# Mutations in a minibinder against a Pyrobaculum sulfur carrier protein

The target was the molybdopterin synthase sulfur carrier subunit from Pyrobaculum.

Target sequence: MRVLVKIFGPKYFGLDTYDVITLVLDLKEGATVGDVMEELEKRYPGLRQKLLRGEEIIPMHDIWVNGRSIYFLQGLKTALAEGDVVQIIPPFGG

Starting binder sequence: MTPEEKFELFEEFDREHSAVIRKIDKEGKSDELIEEVIEILDKYKRRFEEEGDEEIAAFFKVNGEYWAKLLQ

Co-folded model of the target and the binder:
């Protein structure tokens, strides 16, 4: 199944662009947000530690699935479906 | 608001915000540039409120408050 991943504020995550990064990931059926994070870490080493502490999102950061924070879903265990949009949200507060 | 409309609106915000962040990275944080960021955050807070998305509106509110502390 394919999901769209959008990384906002790439400069904050140590990536050399101001523009949102858009990726299409080809994942196994039943893949989770955690699987997305594993794939992003392979492409951008060090990204996980800028967004997560253990299995928890660092305060002022977030991950949204179709415009909704995974805090209100099942966290990293949130299951994804074909065509889902996963947004990686940096601190916009300073 | 549809998911597509939410994505487009958030990317519009991101383009405006990123433009000011680029200036800040080049010039440093001035009160003028801090106020520009606050105005952008407040603008998109209101736009998401008008569309009924209180979760995303609250996200903009909190981030605006953190920038406002730099002026005080």
């Amino acid at each position: 199944m394919r999901v769209l991943v959008k990384i906002f504020g790439p400069k904050y995550f140590g990536l050399d662009t101001y523009d949102v990064i858009t990726l299409v990931l080809d994942l196994k059926e039943g893949a989770t947000v955690g699987d997305v994070m594993e794939e992003l870490e392979k492409r951008y080493p060090g990204l996980r530690q800028k967004l997560l502490r253990g299995e928890e999102i660092i305060p002022m950061h977030d991950i949204w699935v179709n415009g909704r924070s995974i805090y209100f879903l099942q966290g990293l265990k949130t299951a994804l479906a074909e065509g889902d949009v996963v947004q990686i949200i940096p601190p916009f507060g300073g | 608001m549809t998911p597509e409309e939410k994505f487009e609106l958030f990317e519009e915000f991101d383009r405006e915000h990123s433009a000011v962040i680029r200036k800040i990275d080049k010039e440093g944080k001035s009160d003028e540039l801090i106020e520009e960021v606050i105005e952008i955050l407040d603008k998109y807070k209101r736009r998401f409120e008008e569309e009924g998305d209180e979760e995303i509106a609250a996200f903009f509110k909190v981030n605006g408050e953190y920038w406002a502390k730099l002026l005080q």

All structures and binding effects described here were predicted by computation, not measured.

Round 1. F10H/L41A was applied to the starting design, the first baseline. Binder F10 lay against target F8, W64, I89 and F92, while L41 only grazed target F92. The result was a large predicted loss, and no reliable binding pose emerged. Polar histidine probably suited this hydrophobic patch poorly, although the alanine may have contributed.

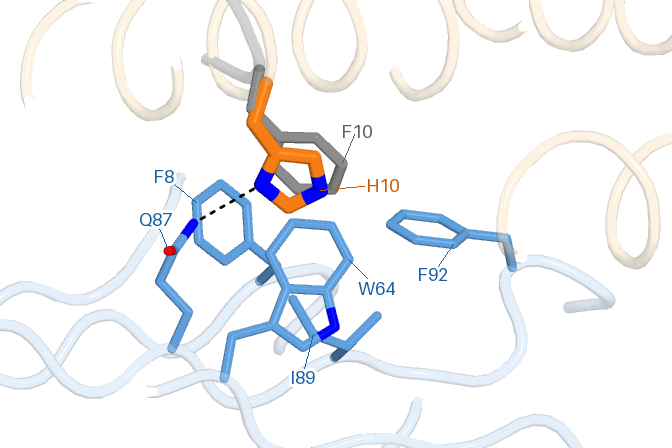
F10H beside target F8, W64, I89 and F92, with the old side chain in gray, the new one in orange and target residues in blue. These views use one predicted model apiece and draw its polar contacts as dashes; only those that persist from model to model count as bonds in the text.

Round 2. L41F altered only the helix 2 leucine that grazed target F92. It produced a large predicted gain and became the baseline. F41 packed against target F92, suggesting that the larger aromatic ring filled space that leucine had left open.

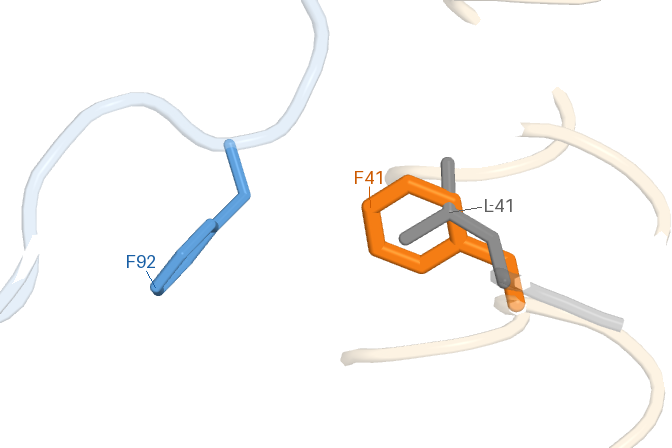
L41F beside target F92.

Round 3. F41D replaced that ring next to target F92 with aspartate. A loss was predicted, and F41 was kept. D41 made no lasting target contact, and binder N63 lost its hydrogen bond to target G93. Binder D14, H17 and S18 gained hydrogen bonds to target G9, Y12 and Y18, respectively, but these apparently could not make up for the aromatic packing.

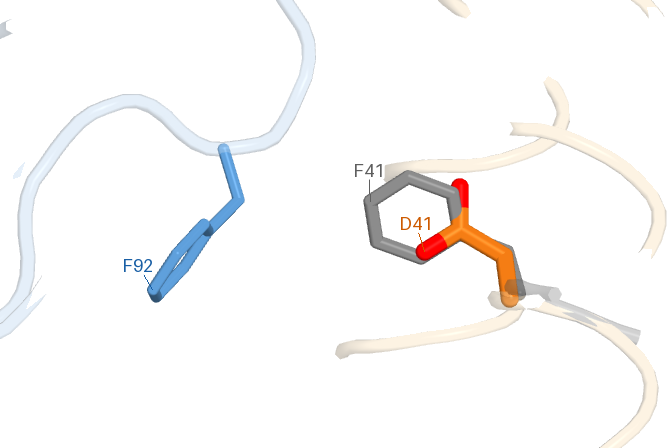
F41D shown with target F92.

Round 4. D25T changed a helix 1 aspartate that rested against target Y18 and hydrogen-bonded to it. The predicted loss was large, so the baseline stood. T25 scarcely reached the tyrosine and made no hydrogen bond to it, probably because its short, branched side chain could not place an oxygen where the carboxylate had.

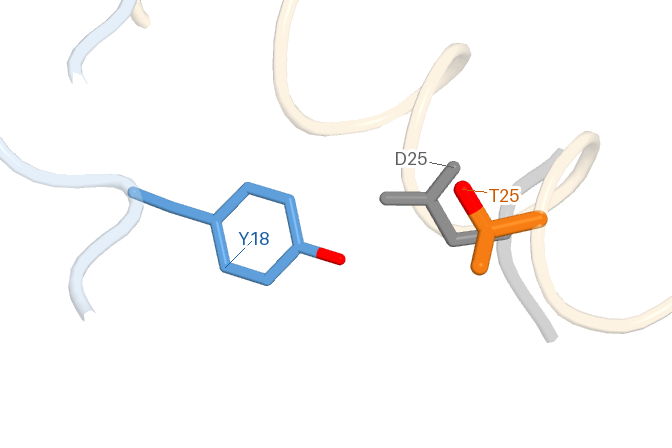
D25T beside target Y18.

Round 5. K29G/N63M altered a loop lysine that brushed target G94 and a helix 3 asparagine that contacted target F92 and G93, hydrogen-bonding to the G93 backbone. The pair gave a predicted loss and was dropped. G29 had no persistent target contact, while M63 kept the packing, added target M60 and gave up the hydrogen bond. This round alone could not separate the two effects.

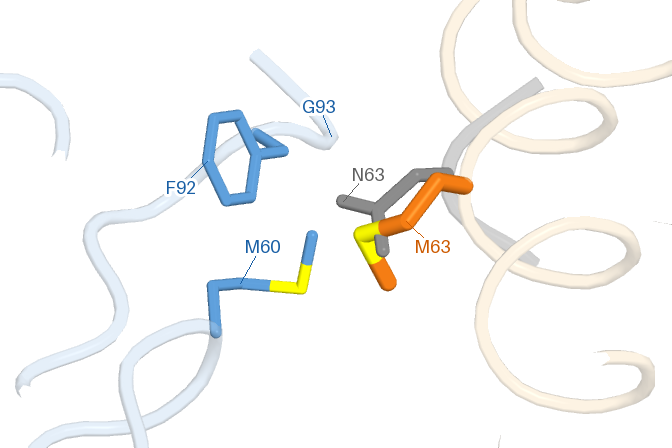
N63M with target M60, F92 and G93.

Round 6. E11R/N63G replaced the helix 1 glutamate that lay against target K6 and F8 and formed a salt bridge with that lysine, along with the asparagine at target F92 and G93. A large predicted loss left the baseline unchanged. The variant could not be placed reliably, so contacts offered no explanation. Arginine may have repelled target K6, and glycine may have loosened helix 3.

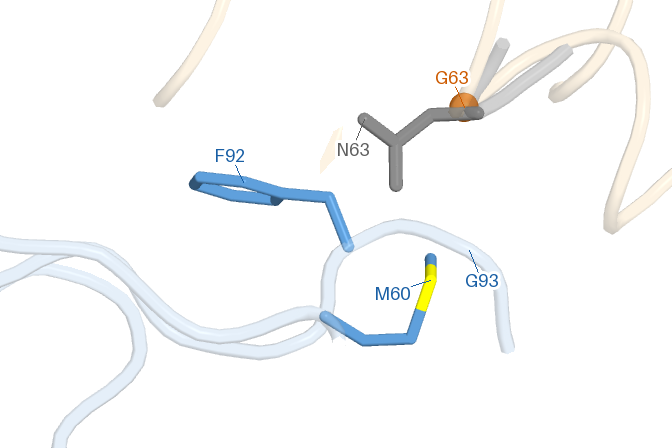
N63G near target M60, F92 and G93, with the variant superimposed on the earlier design's pose.

Round 7. K29H/F59Y changed the lysine near target G94 and a helix 3 phenylalanine seated on target W64, I89 and F92. The variant was set aside with a large predicted loss. H29 did not engage the target, and Y59 lost target W64 while hydrogen-bonding to the backbone of target P90. Packing also lapsed between binder E11 and target K6, and between binder W67 and target G94. The added hydroxyl may have displaced the ring, although neither mutation was tested alone.

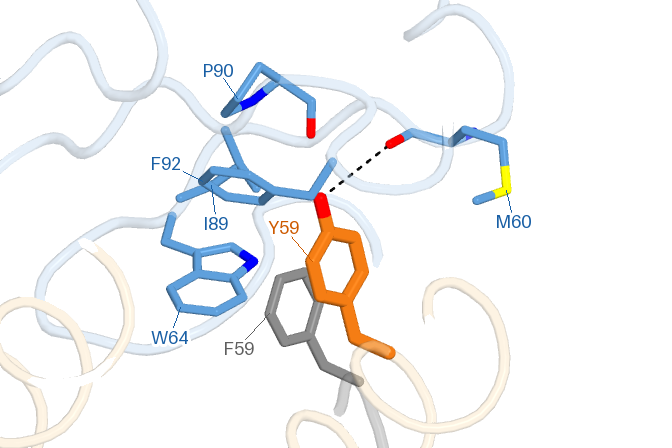
F59Y among target W64, I89, P90 and F92.

Round 8. D14V/D25G removed two helix 1 aspartates, the first touching target F8 and the second hydrogen-bonded to target Y18. Together they caused a large predicted loss and were not retained. V14 still touched target F8, but G25 had no stable contact. Binder H17 gained a hydrogen bond to the target F92 backbone, and binder W67 lost target G94. Given round 4, removal of D25 was a likely contributor.

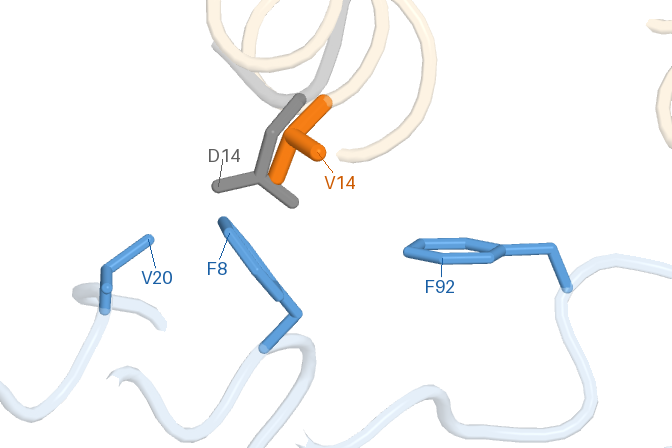
D14V with target F8, V20 and F92.

Round 9. F10Y/R22T modified the ring lying on target F8, W64, I89 and F92, and an arginine that contacted target Y18 and formed a salt bridge with target D19. The baseline was kept after a large predicted loss. No dependable pose was obtained. Burial of a hydroxyl in the hydrophobic patch, removal of the arginine's contacts, or both could have been responsible.

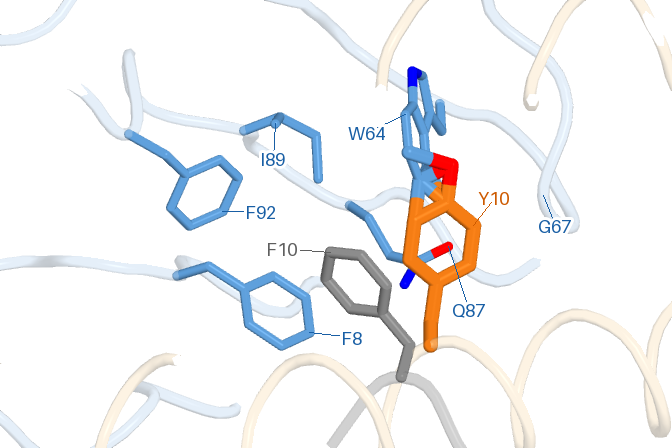
F10Y among target F8, W64, Q87, I89 and F92.

Round 10. K29M/N63F put hydrophobic residues in place of the lysine near target G94 and the asparagine at target F92 and G93. A large loss was predicted, and neither mutation was kept. M29 had no lasting target contact, whereas F63 touched target M60, P91, F92 and G93 without the hydrogen bond. The rigid ring may have fitted poorly despite its wider contact, or the lysine may have mattered more than its light touch implied.

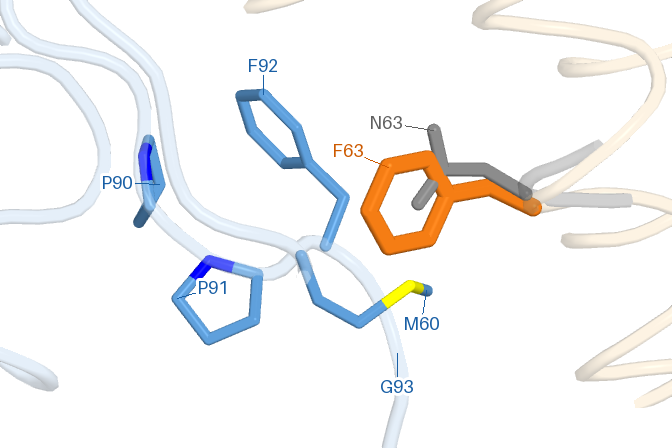
N63F beside target M60, P91, F92 and G93.

Round 11. N63M was made alone, replacing the asparagine that packed against target F92 and hydrogen-bonded to target G93. Predicted binding was essentially unchanged, and N63 stayed in the baseline. M63 contacted target M60, F92 and G93, so the hydrogen bond was apparently dispensable or offset by the extra packing. The comparison pointed to K29G as the likely source of the loss in round 5.

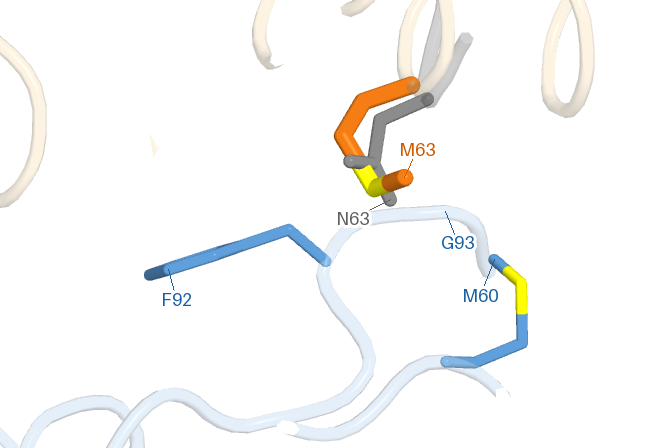
N63M beside target M60, F92 and G93.

Round 12. F59L exchanged the phenylalanine on target W64, I89 and F92 for a smaller aliphatic residue. It brought a predicted loss and was discarded. L59 reached only target W64, and binder W67 lost its contact with target G94. Leucine seemed too small to span the surface that the ring had covered.

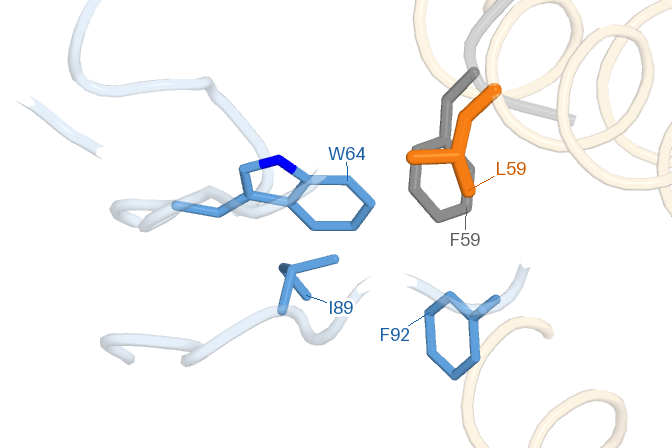
F59L with target W64, I89 and F92.

Round 13. E11W/F59I changed the glutamate at target K6 and F8 together with the phenylalanine on target W64, I89 and F92. The outcome was a large predicted loss, and the baseline held. No pose could be assigned with confidence. Isoleucine may have shared leucine's limited reach, and tryptophan may have crowded its neighbors, but their contributions were unresolved.

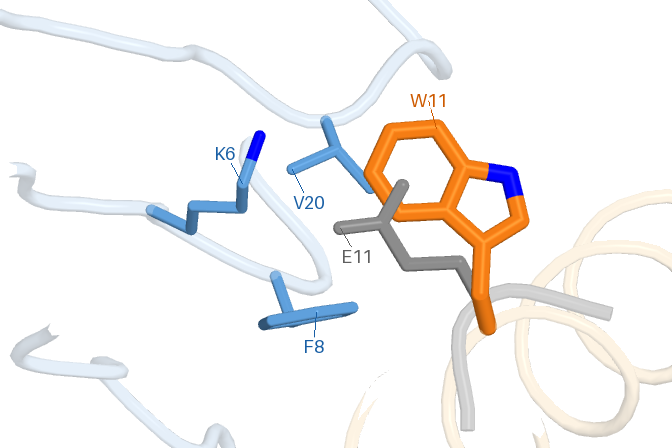
E11W near target K6, F8 and V20.

Round 14. E11G/N63R replaced the salt-bridge partner of target K6 and the hydrogen-bond partner of target G93. Neither a clear gain nor a clear loss was predicted, so the baseline was retained. G11 made no steady contact, while R63 lay against target M60 and hydrogen-bonded to the backbones of target M60 and P91. Binder P3 and K29 gained packing against target N66 and G94, respectively. Either the salt bridge contributed little or these new contacts compensated for it.

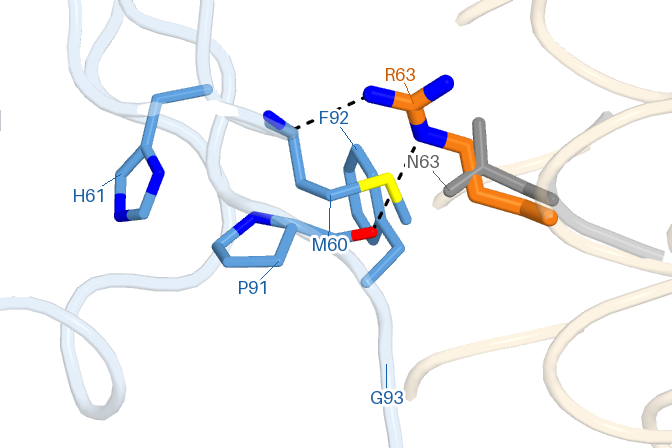
N63R with target M60, H61, P91, F92 and G93.

Round 15. K29S/N63F altered the lysine that brushed target G94 and the asparagine at target F92 and G93. The pair incurred a large predicted loss and was dropped. S29 did not hold a target contact, and F63 touched the same residues as in round 10. Binder D25 and Y66 stopped packing against target Y18 and M60, respectively. Both N63F variants fared worse against the baseline than K29G/N63M had, which cast suspicion on the ring, although both also lacked K29.

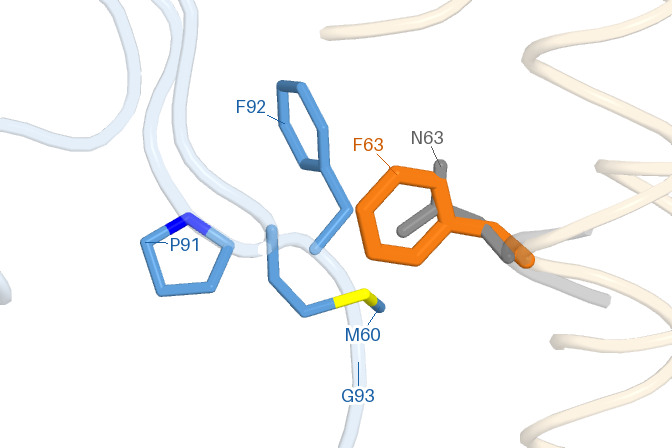
N63F among target M60, P91, F92 and G93.

Round 16. F7I/H17F changed two helix 1 residues, a phenylalanine on target N66, V85 and Q87 and a histidine on target F92. A predicted gain made this variant the baseline. I7 contacted target K6 and V85, F17 stayed on target F92, and binder P3 picked up target N66. Phenylalanine may have been a better nonpolar partner for target F92, and isoleucine may have fitted the strand surface well, but neither could be credited separately.

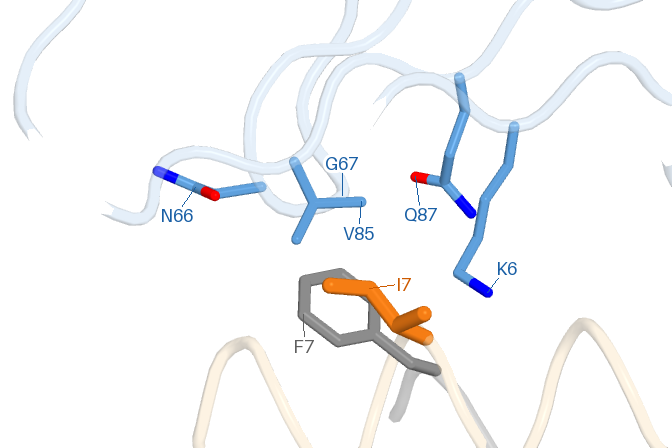
F7I beside target K6, N66, V85 and Q87.

Round 17. D14Y/S18K replaced the aspartate against target F8 and, one helical turn away, a serine that grazed target Y18. The pair yielded a predicted gain and was carried forward. Y14 packed against target F8, G9, V20 and F92 and hydrogen-bonded to the backbones of target G9 and Y18. Binder K18 lay along target Y18 and formed a salt bridge with target D19, which binder R22 relinquished. Because one salt bridge replaced another, the tyrosine's broader contacts were a plausible source of the gain, although its effect was not isolated.

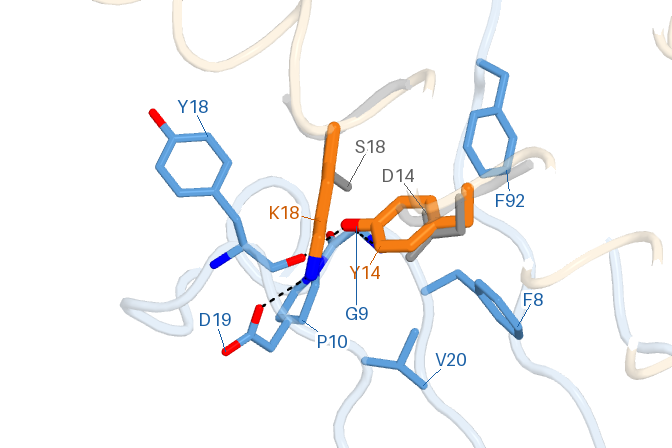
D14Y/S18K with target F8, G9, Y18, D19, V20 and F92.

Round 18. K6Y changed the binder's own K6, which sat early in helix 1 against target G67. This single mutation led to a large predicted loss, and the lysine was kept. Y6 found no stable target contact. The flexible, charged lysine may have suited this loop better than a rigid ring, but the lost contact did not readily explain so large an effect.

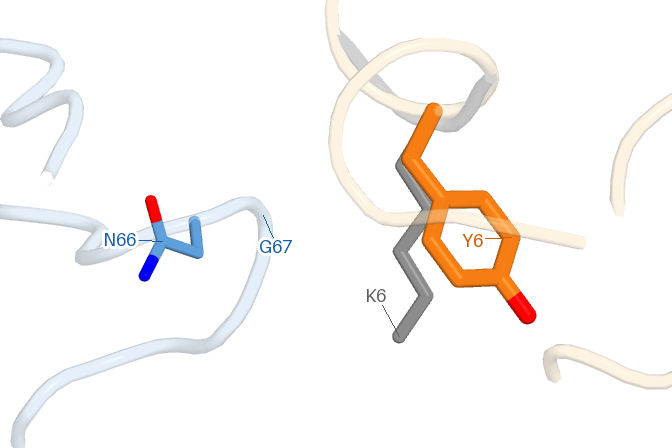
Binder K6Y near target N66 and G67.

Round 19. I7R/N63Q replaced the isoleucine on target K6 and V85 and the asparagine at target F92 and G93. With a large predicted loss, the variant was not adopted. The binder shifted on the target, leaving R7 without a steady contact and Q63 against target W64, hydrogen-bonded to target Q87. Binder K6 lost target G67, while target G94 lost both its packing with binder W67 and a backbone hydrogen bond that binder K29 made in the baseline. Repulsion between the arginine and target K6 may have driven the shift, although the longer glutamine could also have contributed.

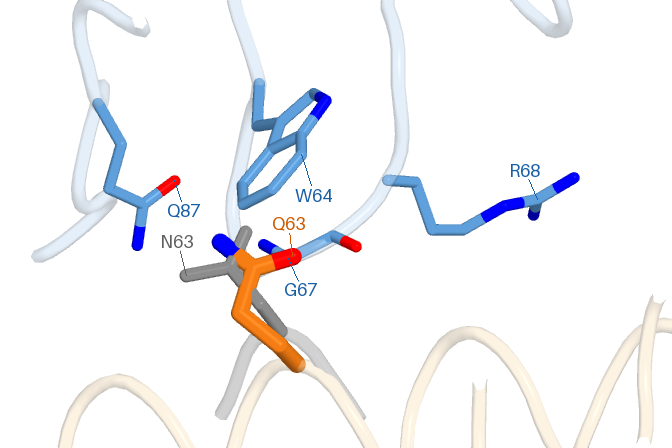
N63Q near target W64, G67, R68 and Q87, with the old binder superimposed on the new pose.

The best design was that of round 17, which carried F7I/D14Y/H17F/S18K/L41F. It showed a large predicted gain over the start and a confidently modelled interface.

Final binder sequence: MTPEEKIELFEEFYREFKAVIRKIDKEGKSDELIEEVIEIFDKYKRRFEEEGDEEIAAFFKVNGEYWAKLLQ

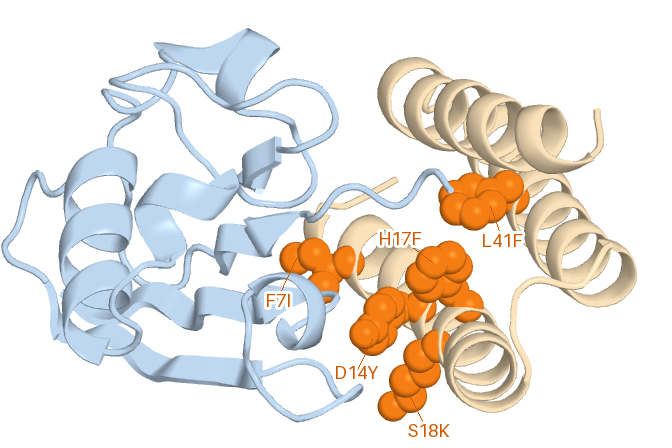
The final complex, with the target in pale blue, the binder in pale orange and side chains that differ from the start as orange spheres.

The predictions favored aromatic coverage of the hydrophobic surface formed by target F8, W64, I89 and F92. Binder F10 and F59 spanned this surface, and F13, F17 and F41 gathered around target F92. Single mutations supported phenylalanine over leucine at both 41 and 59, whereas the evidence for F10 and F17 came only from paired changes.

Around this core, the predictions favored binder D25 for its hydrogen bond to target Y18, lysine at binder position 6 beside target G67, and probably lysine at 29 near target G94. Isoleucine at 7, tyrosine at 14 and lysine at 18 belonged to favorable pairs, supplying nonpolar packing, backbone hydrogen bonds and a salt bridge to target D19, respectively. Binder position 63 accepted asparagine or flexible methionine, and also arginine when combined with E11G.

The predictions disfavored aspartate at binder position 41, threonine at 25 and tyrosine at 6. With the uncertainty of paired mutations, they also disfavored polar rings at 10 or 59, arginine at 7, arginine or tryptophan at 11, and phenylalanine, glycine or glutamine at 63. New hydrogen bonds did not rescue predicted binding in the variants that gave up aromatic packing at 41 or 59.